Client: The target is a PurE domain-containing protein, with this sequence: MIDEKFKQIIQSKTGCAVVLAGSDSDRAHVDRIVASLKAFDIPHRVRICSAHKQPVELMNLIEEYNAIGGSVAFIAVASGTDALSGILSFHALGPVISCPPDGPNESCLTNPPGSSNAYIERPENVGKFIAQIYAGINPTFRRHLEQIKAQKLHKLRKTDADLRAKSKGT

The starting design is an 80-residue minibinder: HDDDAEVDLSREEALEILREFDMPPPPPEMSQRDKKITFRVFRQILEHLGAGGVMPRAQAAALRRFVSELEAEDEAAAAQ

The two are predicted to dock like this:
């Protein structure tokens, strides 16, 4: 059951994410993905549903999100040869990104025709990708992308300056 | 090359392989709607396993046909 607040966010078309894990055993990996989403102020929910063990529940879940008629991206978290990303990307109207907990795991790269998705190895990079998808319509995401880039460049320049000063003196 | 070979599986062999991949036939009491969803998802999983090289493509294709035969049998039984 999708809560009313999250339905409104999807309907606003400003960008949000659902992290869908095939198992509860991947919690630490999911937490790293969630942290990356929070870093960009991306609204999100975490769901657990196995394609192999819960095929009916998975289809019902996908149909519920599709029926809302807004903007939502999915992060598929399944290890091994779980077909979660393939089923999800075939039926979902939103984009699907695989971020498997047993990386490198390239199983999504062989999804059959009619399915799609993207693969992100590092959970820490998921939030940036989702923010990039929606930055054209969400100025908060655009500002976060600019700020994080500027902070990274500043740190690199400071480290370089510190190393050069250390080499020239004490 | 071996991916194009024809595979002939007995019913028992096909069921055993499906159970090993966590795809047991749906129970008889499941609704017709839910059985159709289950059979569709199982065929999609088998297509993925064959495309990804987890099993030979010919074996995945044979199992997909078997799943379709199970669905047809179930539909025929429900019509009586």
């Amino acid at each position: 059951m999708i809560d009313e607040k999250f339905k409104q966010i999807i309907q606003s078309k400003t960008g949000c994410a659902v992290v869908l894990a095939g198992s509860d055993s991947d919690r630490a990996h999911v937490d790293r993905i969630v942290a990356s989403l929070k870093a960009f102020d991306i609204p999100h929910r975490v769901r657990i549903c196995s394609a192999h063990k819960q095929p009916v529940e998975l289809m019902n879940l996908i149909e519920e999100y599709n029926a809302i008629g807004g903007s939502v991206a999915f992060i598929a978290v399944a290890s091994g040869t779980d077909a979660l990303s393939g089923i999800l990307s075939f039926h979902a109207l939103g984009p699907v990104i695989s971020c498997p907990p047993d990386g490198p795991n390239e199983s999504c790269l062989t999804n059959p025709p009619g399915s799609s998705n993207a693969y992100i190895e590092r959970p820490e990079n998921v939030g940036k990708f989702i923010a990039q998808i929606y930055a054209g319509i969400n100025p908060t995401f655009r500002r976060h992308l600019e700020q994080i880039k500027a902070q990274k460049l500043h740190k690199l320049r400071k480290t370089d300056a510190d190393l050069r000063a250390k080499s020239k003196g004490t | 090359h071996d991916d194009d070979a024809e595979v002939d599986l007995s019913r028992e062999e096909a069921l055993e392989i499906l159970r090993e991949f966590d795809m047991p036939p749906p129970p008889p009491e499941m609704s017709q709607r839910d059985k159709k969803i289950t059979f569709r998802v199982f065929r999609q999983i088998l297509e993925h396993l064959g495309a990804g090289g987890v099993m030979p493509r010919a074996q995945a294709a044979a199992l997909r046909r078997f799943v379709s035969e199970l669905e047809a049998e179930d539909e025929a039984a429900a019509a009586q």

Where do they meet?

Consultant: All structures and outcomes here are computed predictions, not laboratory measurements. The binder's second helix lies across a largely nonpolar target surface formed by P55, V56, M59, A83 and I87, bordered by H52, H91 and loop residues such as T81 and P112. The end of the binder's first helix and the following loop meet target H52 and K53.

Client: What happens with F21H and H48F in the binder?

Consultant: This mutant ranks higher than the start and becomes the best design so far. Position 21, ending the first helix, keeps its backbone hydrogen bond to target H52. In the second helix, H48 lies against target A83, N111 and P112 and hydrogen-bonds to N111. F48 gives up that bond and rests against target G86, I87 and P112, while binder V41 and I45 also reach I87. A nonpolar ring plausibly suits this patch, though either replacement could contribute.

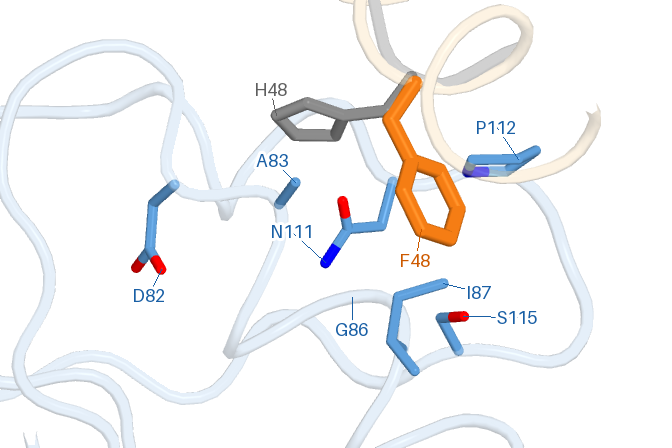
H48F, with the old side chain in gray, the new one in orange, and target residues including G86, I87, N111 and P112 in blue. Only one of the repeated predictions is pictured each time, with dashes for its possible hydrogen bonds; the description keeps to bonds found in a majority of the models.

Client: With those carried forward, what about D22N and V41L?

Consultant: The mutant ranks far lower, with no reliable placement on the target. In the best design so far, the binder's loop residue D22 touches target H52 and K53, and V41 sits against target P55, M59 and I87. Asparagine removes a negative charge beside a lysine, and leucine may crowd a space that fits valine. Either could be responsible.

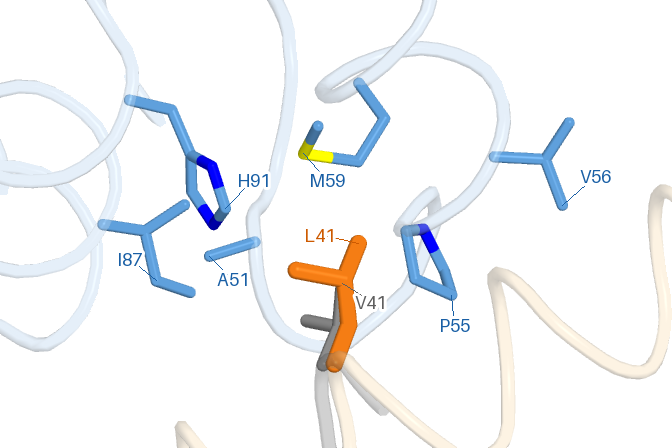
V41L among target A51, P55, V56, M59, I87 and H91.

Client: And R40K, F42W and G52A, all in the second helix?

Consultant: Predicted binding is tighter, so this is now the best design so far. Position 40 has no consistent target contact with either side chain, and W42 only grazes target H52 and P55, as F42 does. The visible gain is at binder position 52: glycine just brushes target T110, whereas alanine touches target S107 and makes a backbone hydrogen bond to T110. Alanine may also steady the helix, though its share of the credit is unknown. Binder L49 loses contact with target T81.

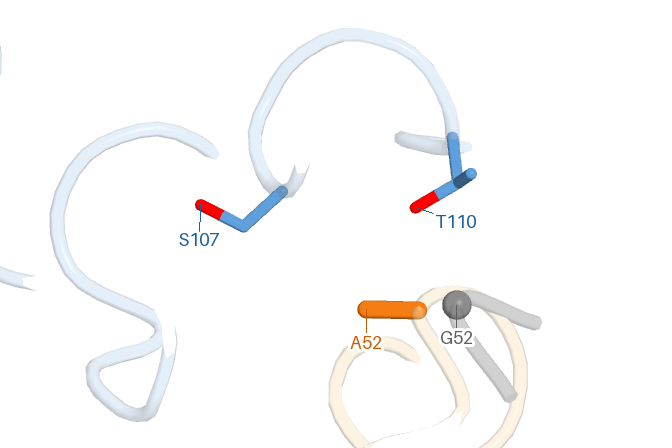
G52A beside target S107 and T110.

Client: How do D34S and I37L fare?

Consultant: They rank far below the best design so far, and the binder's position becomes uncertain. Early in the second helix, D34 rests against target V56, and I37 against V56 and M59. Serine is shorter and uncharged, while leucine branches farther from the backbone than isoleucine. This patch may need a particular shape, but the two effects cannot be separated.

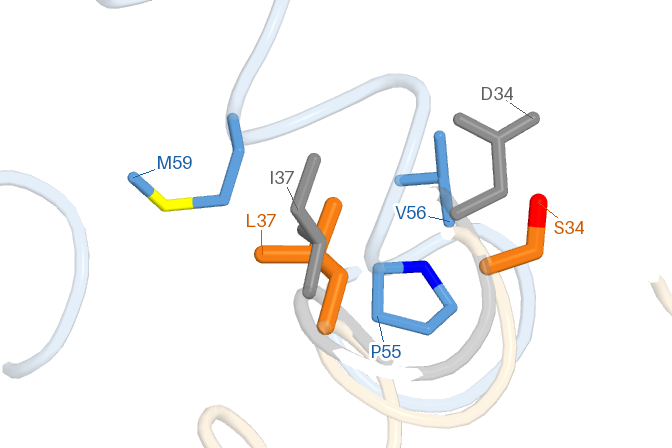
I37L and D34S near target P55, V56 and M59.

Client: What about F48Y with V54T?

Consultant: The ranking is essentially unchanged, and neither is kept. Y48 retains the ring's contacts with target A83, G86, I87 and P112 and adds a hydrogen bond to target S115. In the loop after the second helix, T54 loses valine's contact with target T81, which binder L49 now touches. The site appears to accept either aromatic ring, although a gain and a loss might be cancelling.

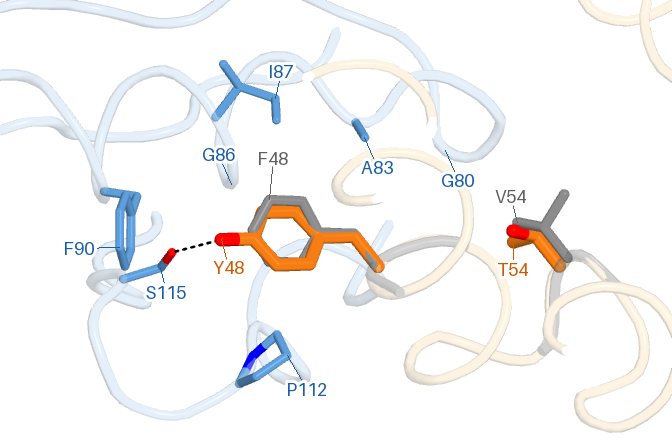
F48Y and V54T with target residues including A83, G86, I87, P112 and S115.

Client: Suppose the replacements are A51V and V54I.

Consultant: That mutant is predicted to bind much more weakly. Binder position 51, late in the second helix, still only skims target T110, and I54 meets target T81 as valine does. The contacts do not explain the drop. Both side chains grow, and valine favors helices less than alanine, so strain within the binder is one possibility.

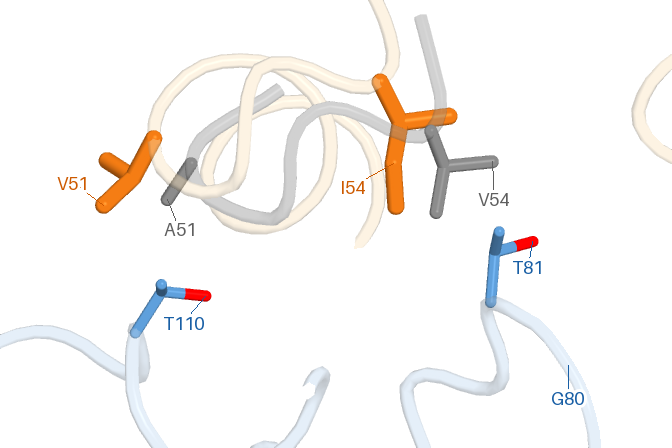
V54I and A51V near target G80, T81 and T110.

Client: And F48M together with V54P?

Consultant: It ranks much lower. M48 keeps target A83 and P112 and reaches T81, but loses G86 and I87. P54 no longer holds target T81. Binder D22 also loses target K53 and I45 loses target I87, although Q44 settles against target H91 and L49 against T81. A flexible methionine may cover this patch less well than a flat ring, and proline may distort the loop.

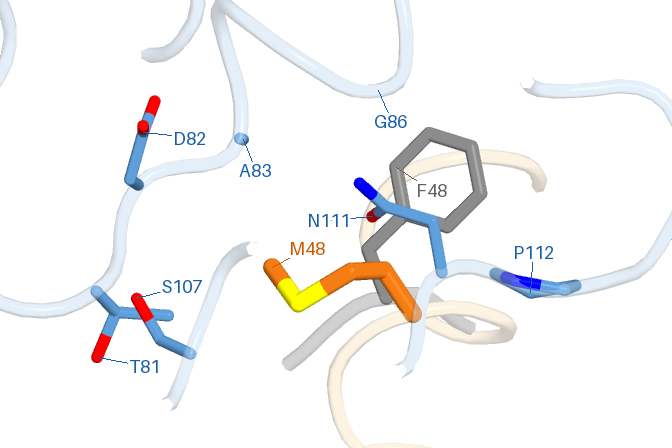
F48M with target residues including T81, A83, G86 and P112.

Client: What do M23N and I45S do?

Consultant: They weaken predicted binding greatly. Position 23, in the loop between the first two helices, has only a glancing contact with target H52 before and after. I45, in the second helix, fits against target A51, H52, A83 and I87, while serine scarcely reaches the last three. A small polar side chain probably leaves this central space unfilled, though losing the methionine may matter too.

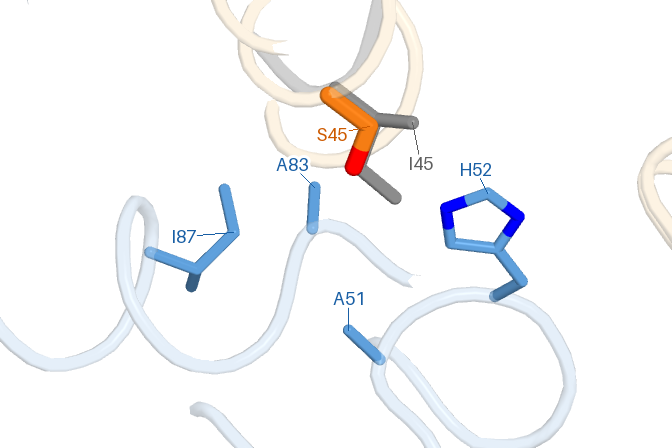
I45S facing target A51, H52, A83 and I87.

Client: How about V41I, I45L and A51S?

Consultant: This combination also ranks far lower. I41 keeps valine's contacts with target P55, M59 and I87. L45 retains target A51, H52 and I87 but loses A83. Binder S51 comes closer to target T110 than alanine does, and L49 gains target T81. Such modest shifts hardly account for the fall. They may mean that shape matters here as well as nonpolar character.

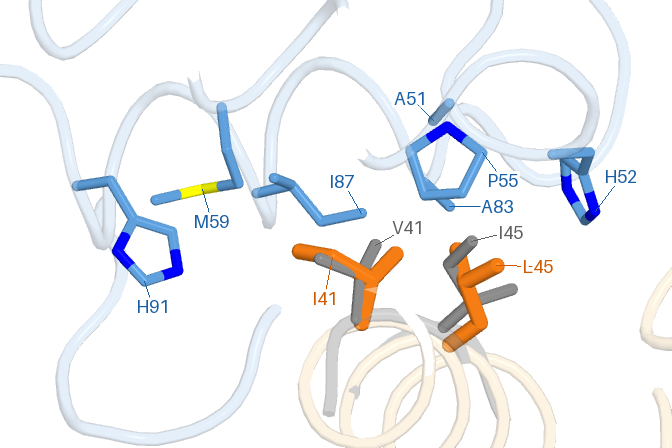
V41I and I45L among target residues including P55, M59, A83 and I87.

Client: What comes of Q44L, A51N and V54Y?

Consultant: The mutant ranks far lower and has no dependable docked arrangement. In the best design so far, Q44 in the second helix leans on target I87 and hydrogen-bonds to target H91, a bond that leucine's side chain cannot make. Binder A51, just short of target T110, and V54, against target T81, both become bulkier. The lost bond or crowding could each be involved.

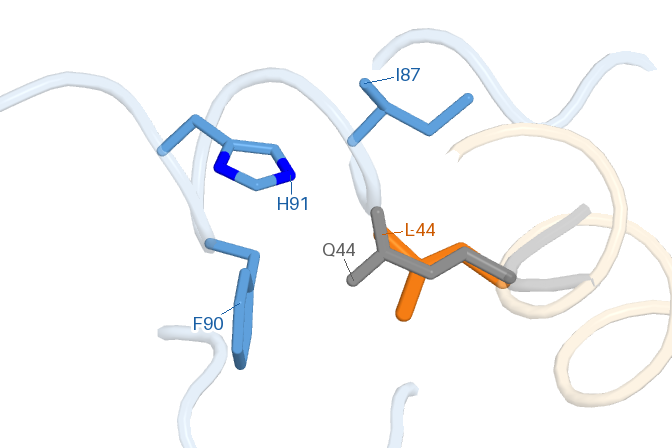
Q44L beside target I87, F90 and H91.

Client: And P24N alone?

Consultant: It ranks higher and is carried forward as the best design so far. Neither proline nor asparagine at this binder loop position makes a lasting target contact, so contacts offer no explanation. Asparagine allows more backbone freedom, which might let the loop settle more comfortably.

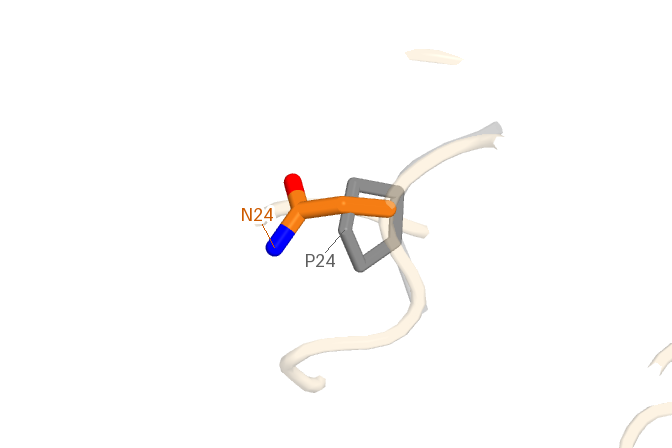
P24N, with no target residue close enough to be drawn.

Client: What about D34E with Q44L?

Consultant: The ranking drops steeply, and no bound position can be trusted. Glutamate keeps the charge of D34 but lengthens a side chain that sits against target V56. Leucine again replaces the glutamine that touches target I87 and bonds to H91. Both mutants containing Q44L lose their placement, which casts suspicion on it, but it never appears alone.

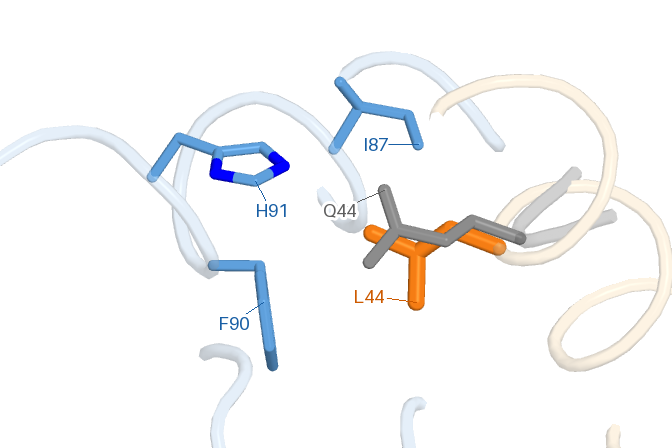
Q44L next to target I87, F90 and H91.

Client: What does M23I do by itself?

Consultant: The binder is predicted to bind far more weakly. Methionine's faint contact with target H52 disappears, and so does the backbone hydrogen bond from binder H21 to that residue. New contacts of binder V41 with target I87 and L49 with target T81 do not compensate. M23 probably helps position the neighboring backbone. That could also apply to the earlier M23N mutant, so I45S cannot take all the blame there.

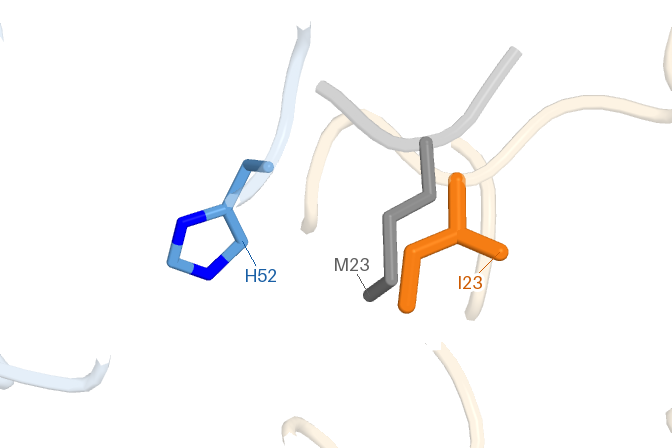
M23I near target H52.

Client: And D34S, Q44Y and I45Y?

Consultant: They rank much lower, leaving the binder without a credible position on the target. Serine shortens the side chain beside target V56. One tyrosine replaces the glutamine bonded to target H91, and the other replaces the isoleucine fitted among target A51, H52, A83 and I87. Adjacent large rings may not fit, though D34S also appears in an earlier mutant that loses its placement.

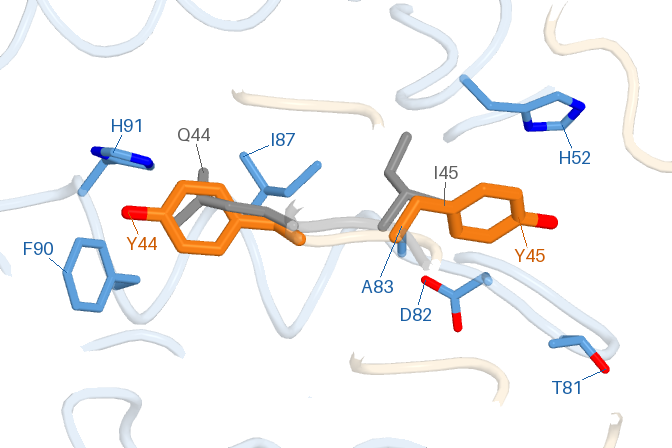
I45Y and Q44Y with target residues including H52, A83, I87 and H91.

Client: What if H21F, W42F and A52G restore those starting residues?

Consultant: Predicted binding becomes much weaker, and the binder shifts on the target. F21 and G52 only brush target H52 and T110, respectively, losing both backbone hydrogen bonds. Position 42 still grazes target H52 and P55. Binder F48 loses target A83, and V54 loses target T81. The three reverted positions evidently matter as a group. Since F21 makes its bond in the starting design, that bond probably depends on the overall seating.

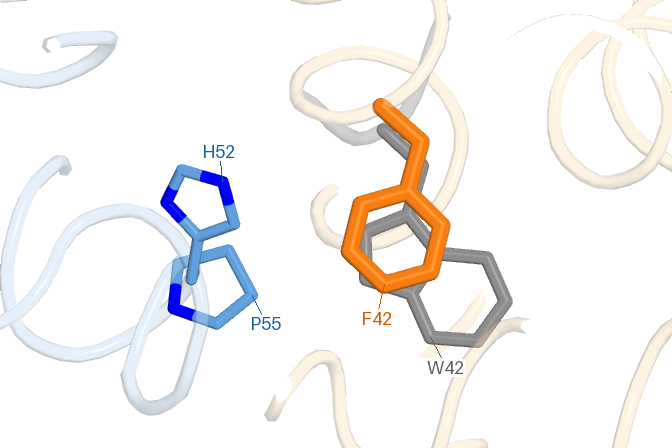
W42F beside target H52 and P55.

Client: Which design is best overall?

Consultant: The one carrying F21H, P24N, R40K, F42W, H48F and G52A. It ranks far higher than the start, and its interface is predicted with confidence. Its sequence is: HDDDAEVDLSREEALEILREHDMNPPPPEMSQRDKKITFKVWRQILEFLGAAGVMPRAQAAALRRFVSELEAEDEAAAAQ

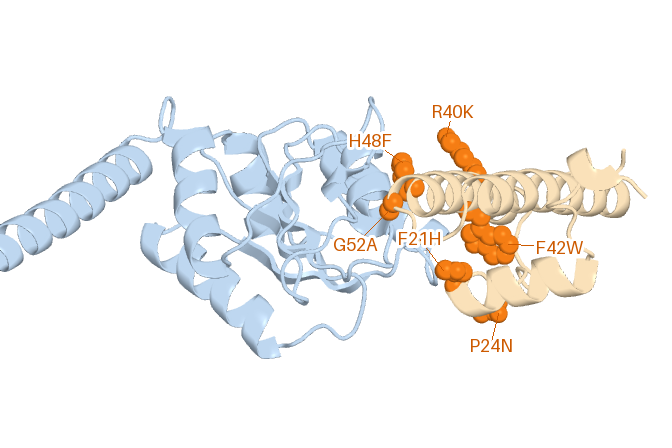
The final complex, with the target in pale blue, the binder in pale orange, and side chains that differ from the start as orange spheres.

Client: So what does this target want from a binder?

Consultant: The predictions favor a helix with a closely fitted nonpolar face. Binder I37 and V41, with T38 and D34 alongside, cover target P55, V56 and M59. I45 fills the space among target A51, H52, A83 and I87, and an aromatic ring at 48 spans target A83, G86, I87 and P112. Binder L49 and V54 add contacts with target H52 and T81, respectively.

Around that face, the favored design has Q44 bonded to target H91, D22 beside target K53, and backbone hydrogen bonds from H21 to target H52 and from A52 to target T110. It also keeps W42 and a small alanine at 51.

The clearest single-replacement lessons concern the binder's loop, where the predictions favor methionine over isoleucine at 23 and asparagine over proline at 24. They also argue against resizing or rebranching positions 34, 37, 41 and 45, replacing Q44, enlarging position 51 or losing the ring at 48, although those warnings rest on mutants with several replacements.